Side-chain changes in a minibinder against archaeal ribonuclease P protein component 1

The site on archaeal ribonuclease P protein component 1 posed a problem of mixed chemistry. Nonpolar side chains lay among acidic and basic ones, spread over strands, loops and a little helix. A binder covering such a surface had to shield the greasy groups from water without leaving polar groups buried and unpaired. The starting design was a helical minibinder of 93 residues.

Target sequence: MSDEIHMPWLARSITVLESSDPTLVGLSGTILNETRRTIHVQTGEGEVRLAKNVITFTIDSGDSIDGSTVTQRPEDRINRRYRRD

Starting binder sequence: SEEEEYERQFENNFLWMDEFLLMLEEYLRMEKYRRRLEKVMSEKEAKKVTRRMERIKNSSLSPKEKLRRLEALMREKIPKMARIMEVINEIDQ

Predicted complex (target, then binder):
Amino acid sequence: MSDEIHMPWLARSITVLESSDPTLVGLSGTILNETRRTIHVQTGEGEVRLAKNVITFTIDSGDSIDGSTVTQRPEDRINRRYRRD
Amino acid sequence: SEEEEYERQFENNFLWMDEFLLMLEEYLRMEKYRRRLEKVMSEKEAKKVTRRMERIKNSSLSPKEKLRRLEALMREKIPKMARIMEVINEIDQ
Repeated sequence: MSDEIHMPWLARSITVLESSDPTLVGLSGTILNETRRTIHVQTGEGEVRLAKNVITFTIDSGDSIDGSTVTQRPEDRINRRYRRD
Repeated sequence: SEEEEYERQFENNFLWMDEFLLMLEEYLRMEKYRRRLEKVMSEKEAKKVTRRMERIKNSSLSPKEKLRRLEALMREKIPKMARIMEVINEIDQ
């Protein structure tokens, strides 16, 4: 579970630790989707779209991730562990 | 093109969802997790979701409509998927 930058993020919890936009610090919720440059999150206040390159965040209880280092499309970031035969 | 982008997004979303469901099926085979996870989503439910996804993929709908339907299905299942992750994390603590 410590290899969060190579795992799918769908349905996992995100918490924003730092951001150039101070209104995002402390934001948390459930990841609904991801694009090359954004993460879509369901929060208690509604749905938000976060630019990866302006946040430092965690997935579940994992290590801090610098969003600017993961601005790939999900299919380019994820190491598939589970496949159908 | 716009259609190519919808097709790429569909394929990406399909693969993510498929990988999640495969992960769940693997955890449902493990005694440590099965009893609690089965209450949230059973293997039969997971396979039913897979079949729904495949029906969308194999339909004659436009790429845009396929993407919309897959996204709706994903959104429908998010509460259970989030609960699955919570249970796994609780057990692993």

None of these binders was made or assayed; all structures and binding effects were predicted. Each design was built on the best one so far, called the template, and compared with it. All changes were in the binder.

1. M81->S replaced a long, nonpolar side chain in helix 4 with a short, polar one. The starting template had no reliable placement on the target, so the partners of the methionine were unknown. Predicted binding was weaker. The new design could not be placed with confidence either, and no contact could be blamed for the loss. M81 was kept.

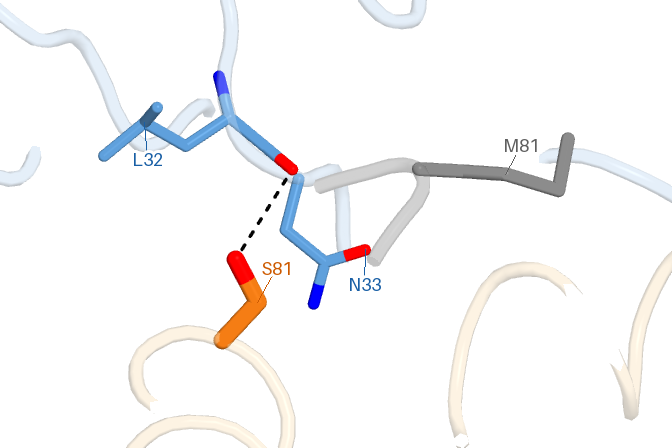
M81->S near target L32 and N33, with the old binder laid onto the new pose, the old side chain in gray, the new one in orange and target residues in blue. In every panel, a dashed line is a polar contact in that particular model; some don't hold up in repeat predictions, and the text doesn't count them.

2. L22->H put a polar ring in place of a helix 1 leucine, whose contacts were likewise undefined. The design scored below the template, and its position on the target remained uncertain. Histidine is less hydrophobic than leucine and less inclined to form a helix, and either property might have mattered. The change was dropped.

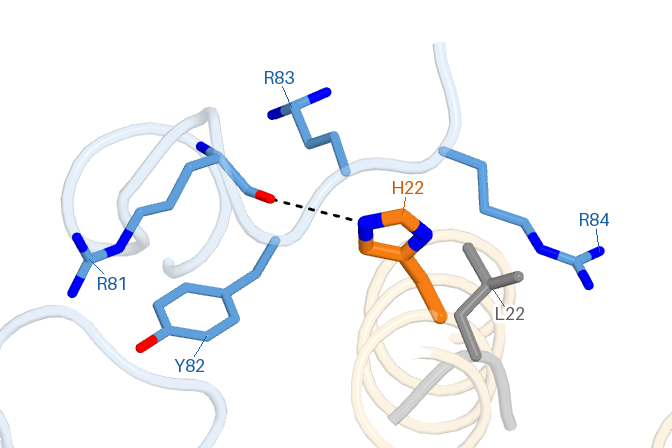
L22->H with target R81, Y82, R83 and R84.

3. N89->A trimmed an asparagine near the end of helix 4 that had no assignable partner. The change was predicted to be about neutral. A89 made no consistent contact with the target, and exchanging an amide for a methyl group apparently mattered little in this background. The template retained N89.

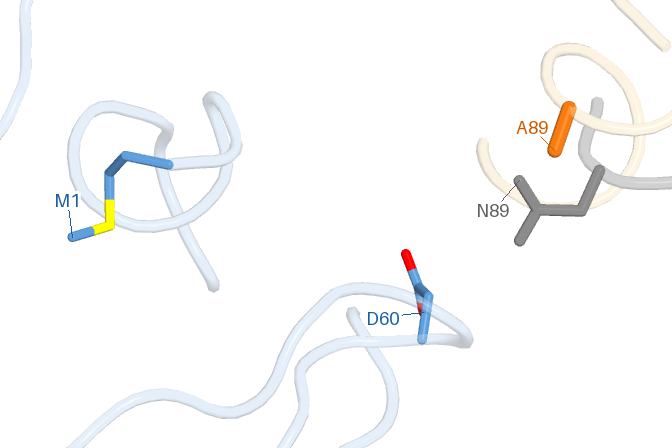
N89->A with target M1 and D60.

4. D18->Q + N89->K removed a negative charge from helix 1 and added a positive one to helix 4. Neither original residue had known contacts. The result was a predicted loss, still without a dependable pose. Making the binder more positive might have been unhelpful near an arginine-rich site, but the effects of the two changes could not be separated. Neither was kept.

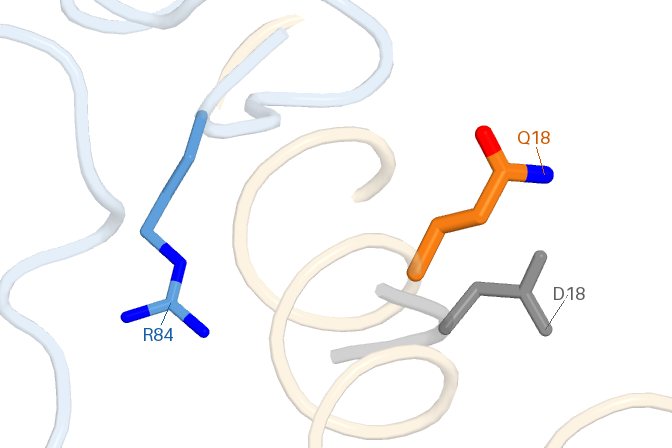
D18->Q beside target R84.

5. E19->Y exchanged a helix 1 glutamate, its partners unresolved, for a large aromatic residue. This design was predicted to bind more weakly and was set aside. The complex was too uncertain to show whether the added bulk or the missing charge was responsible.

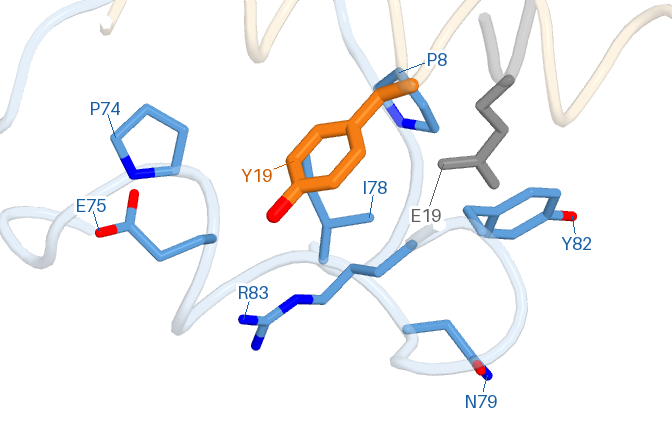
E19->Y among target P8, P74, E75, I78, N79, Y82 and R83.

6. M23->R introduced a positive charge at a helix 1 methionine with no established contacts. The change was predicted to be deleterious, and the binder again lacked a settled orientation. Arginine is much costlier to bury than methionine, which offered a possible reason but no structural evidence. M23 stayed.

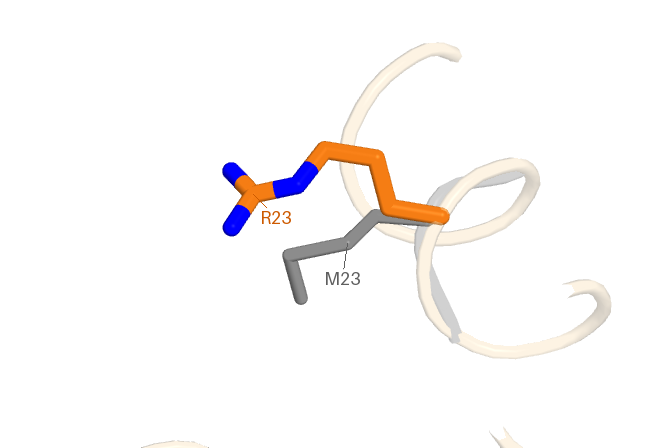
M23->R, with the old binder laid onto the new pose and no target residue close enough to be drawn.

7. E19->Q + A82->M neutralized the helix 1 glutamate with little change in size and lengthened an alanine in helix 4. What either had touched was unknown. The pair scored below the template and was discarded. No trustworthy contacts emerged to explain the result or to assign it to one change.

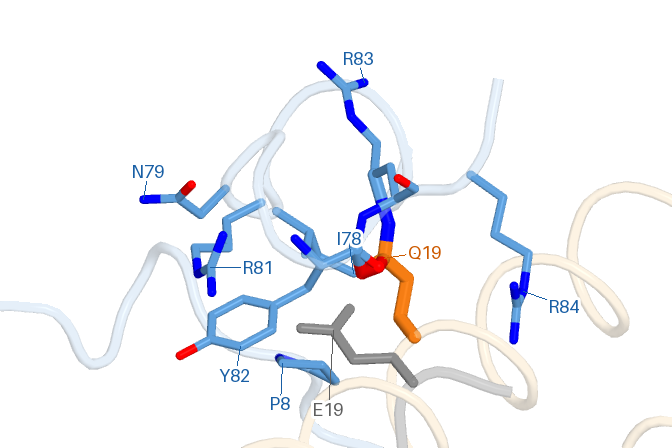
E19->Q with target P8, I78, N79 and R81 through R84.

8. D18->W placed an indole ring on helix 1, where the small aspartate had no defined partner. Predicted binding was weaker, and the ring could not be located reliably against the target. As in design 4, removal of this acid accompanied a loss, which suggested that its charge was useful. D18 was retained.

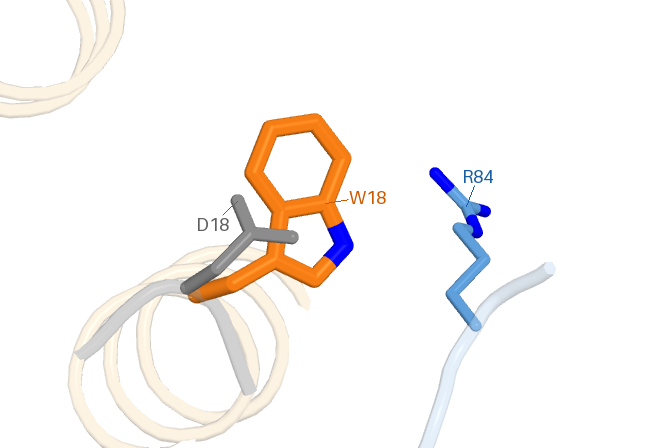
D18->W beside target R84.

9. R8->D + E19->V reversed a charge early in helix 1 and substituted a branched, nonpolar residue for the glutamate. The contacts of both old side chains were undetermined. Together the changes gave a predicted loss, and the pose stayed in doubt. Aspartate and valine are both relatively poor helix formers, so a less stable helix was one possible cause. The template was unchanged.

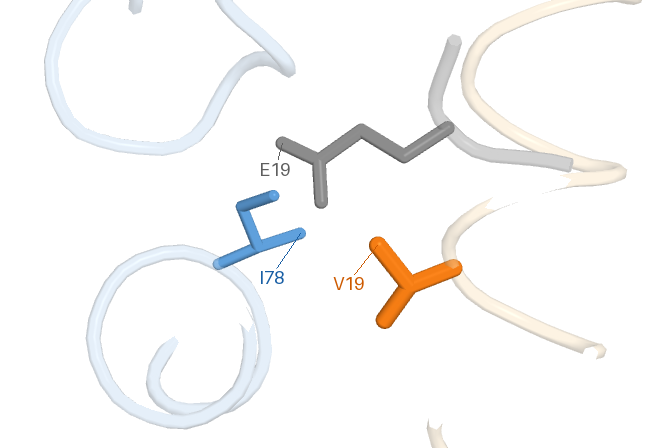
E19->V near target I78, with the old binder superposed on the new pose.

10. N12->E + E25->L in effect moved an acid along helix 1 and added a leucine, at positions with no known target partners. The design was predicted to bind more weakly. With no credible arrangement of the complex, the contacts gave no explanation, and neither change was carried forward.

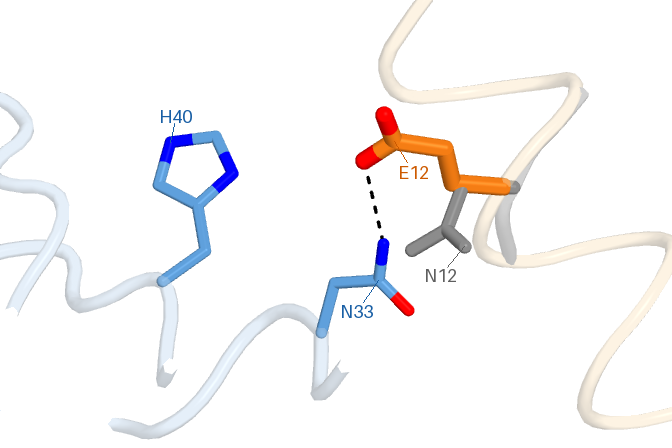
N12->E near target N33 and H40, with the old binder superposed on the new pose.

11. N13->L + W16->Q altered positions about a turn apart on helix 1, making the first nonpolar and the second smaller and more polar. Neither old residue had contacts that could be assigned. The design scored far above the template and replaced it. The binder now had a defined pose, in which its Q16 rested against target L10 and P74 and hydrogen-bonded to target N33, while its L13 only grazed N33. A slender amide plausibly fitted where tryptophan had been too bulky, and leucine might also have steadied the helix. Because the changes came together, neither could be given sole credit.

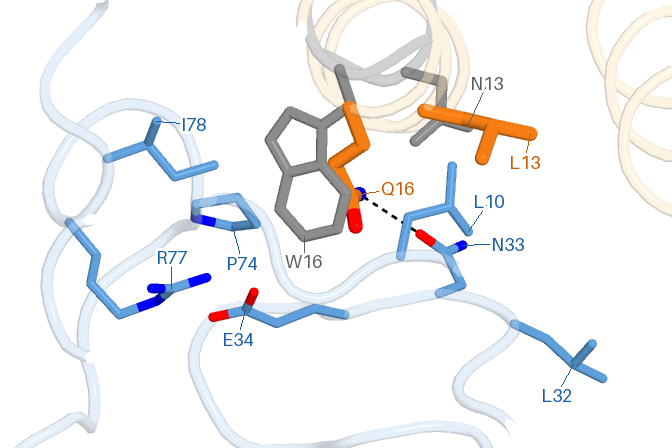
N13->L + W16->Q with target L10, L32, N33, E34, P74, R77 and I78.

12. E19->H replaced a glutamate that, in the new template, lay against target P8 and R80 and formed a salt bridge with R80. Predicted binding was stronger, and this design became the template. H19 contacted target P8, I78, Y82 and R83. Nearby, binder N12 left target P74 and hydrogen-bonded to N33, while binder Q16 lost target L10 but gained packing on E34 and a hydrogen bond to its backbone. Binder R8 also no longer sat close to the like charge of target R73. The gain probably reflected a resettling of helix 1 that was worth more than the salt bridge. Removing the charge had not been enough in designs 5, 7 and 9, although those were built on a template without a defined pose.

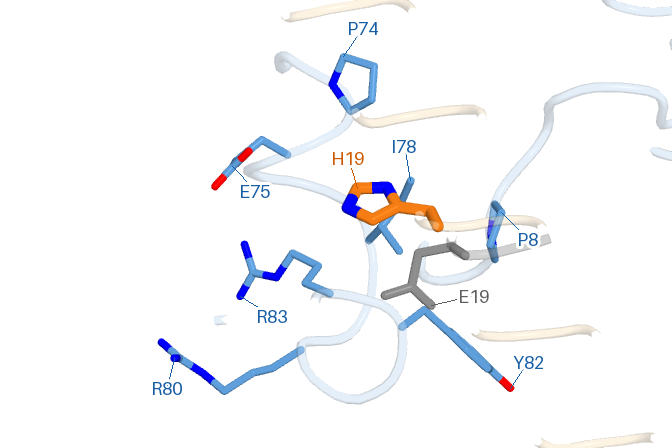
E19->H among target P8, P74, E75, I78, R80, Y82 and R83.

13. Q16->H changed the helix 1 glutamine that touched target N33, E34 and P74 and hydrogen-bonded to N33 and the E34 backbone. A predicted loss followed. H16 kept the backbone bond and the packing on E34 and P74 but no longer engaged N33, and a new contact between binder F20 and target L10 did not compensate. The rigid ring was probably less able than a flexible amide to satisfy the neighboring polar groups together. Q16 was kept.

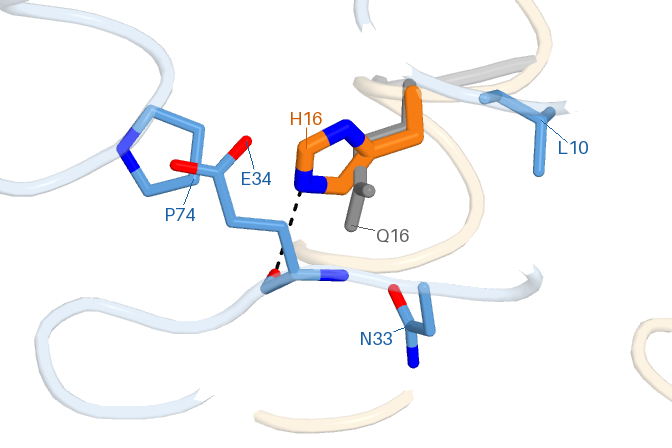
Q16->H with target L10, N33, E34 and P74.

14. M74->Y put an aromatic ring in helix 4, where the methionine had leaned on target L32. The change was predicted to be beneficial and entered the template. Y74 still met L32, reached target L10, and hydrogen-bonded to the backbone of target A11 and I31. Binder L13 and Q16 also gained contact with target L10, as did binder F20 with target P8. In exchange, binder L15, H19 and I78 lost touch with target E75, P8 and A11, respectively. Tyrosine seemed to suit this spot because its ring could cover the leucines while its hydroxyl paired with main-chain groups of the strands, a combination that methionine could not offer.

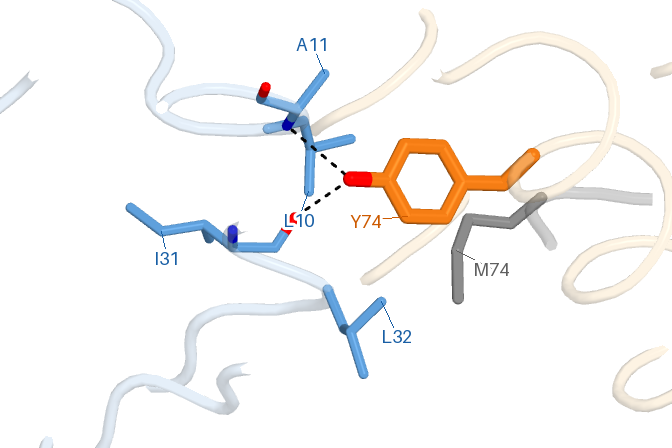
M74->Y with target L10, A11, I31 and L32.

15. H19->S shortened the helix 1 residue that by then lay against target E75, I78 and R83. The design was predicted to bind more tightly and was adopted as the template. S19 touched target I78 and Y82 and hydrogen-bonded to the Y82 backbone. Binder L15 gained packing on target P74 and E75, and binder E26 traded its contact with target Y82 for a salt bridge to R81, although binder N12 lost its hydrogen bond to target N33. The small hydroxyl side chain probably allowed the target loop to settle against the helix with its backbone within reach.

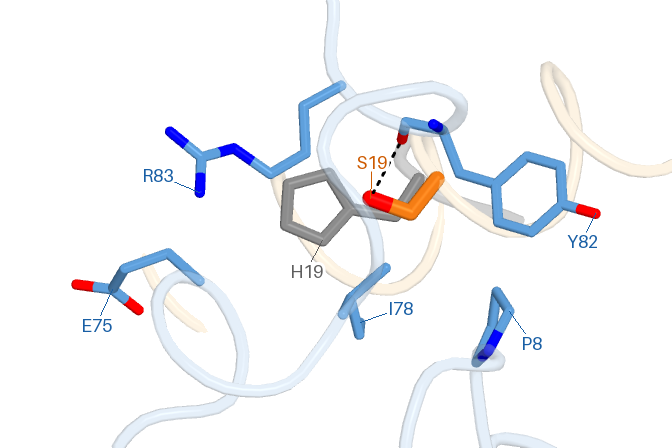
H19->S among target P8, E75, I78, Y82 and R83.

16. Q16->Y enlarged the helix 1 glutamine, which at this stage sat against target L10 and P74 and hydrogen-bonded to N33 and the E34 backbone. Predicted binding was far weaker, and the binder could no longer be placed reliably. The likely reason was that a large ring could neither fit the space nor reproduce the bonds of the amide. That reading agreed with the milder loss for the smaller histidine and with the uncertain pose of the tryptophan-bearing start. The template kept Q16.

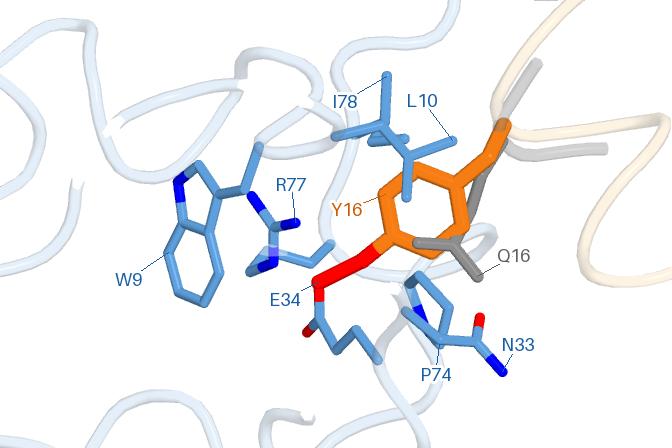
Q16->Y with target W9, L10, N33, E34, P74, R77 and I78.

17. F20->E substituted an acid for the helix 1 phenylalanine that rested on target P8. The design scored far below the template and was not kept. E20 touched target P8 and L10, but binder L13 lost contact with target L10 and binder M81 with target A11. A carboxylate beside proline and leucine probably gave up water without gaining a polar partner, so proximity alone did not make a favorable contact.

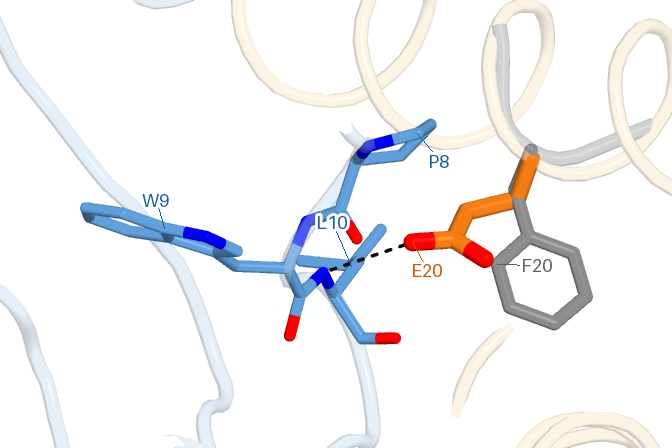
F20->E with target P8, W9 and L10.

Design 15 was the best overall and scored far above the start, with a confidently modelled interface. It carried N13->L + W16->Q + E19->S + M74->Y.

Final binder sequence: SEEEEYERQFENLFLQMDSFLLMLEEYLRMEKYRRRLEKVMSEKEAKKVTRRMERIKNSSLSPKEKLRRLEALYREKIPKMARIMEVINEIDQ

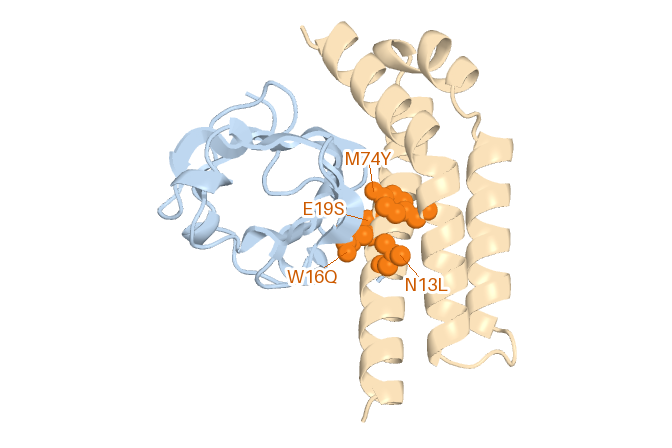
The whole final complex, with the target in pale blue, the binder in pale orange and the side chains that differ from the start as orange spheres.

The predictions favored an interface built from helices 1 and 4 that combined nonpolar packing with hydrogen bonds to the target backbone. Of the residues tried, they preferred glutamine at binder position 16 for target N33 and E34, a small serine at 19 for the backbone of target Y82, and tyrosine at 74 for target L10, L32 and the adjoining main chain. Around these, binder L13, M17, F20, M23 and M81 covered the nonpolar patch formed by target M7, P8, L10 and A11. Binder L15 lay on target P74 and E75, binder L22 along target Y82 to R84, and binder M85 on target R12.

Salt bridges joined binder D18, E26 and R75 to target R84, R81 and E47, respectively. Binder N12 hydrogen-bonded to the target E34 backbone and binder N89 to target D60. None of these polar pairings was varied in the final background, so their individual worth remained uncertain.

The predictions disfavored rings at binder position 16, especially large ones, and an acid at 20. More tentatively, since those designs lacked reliable poses, they argued against removing the acid at 18 or placing polar or charged side chains at 22, 23 and 81.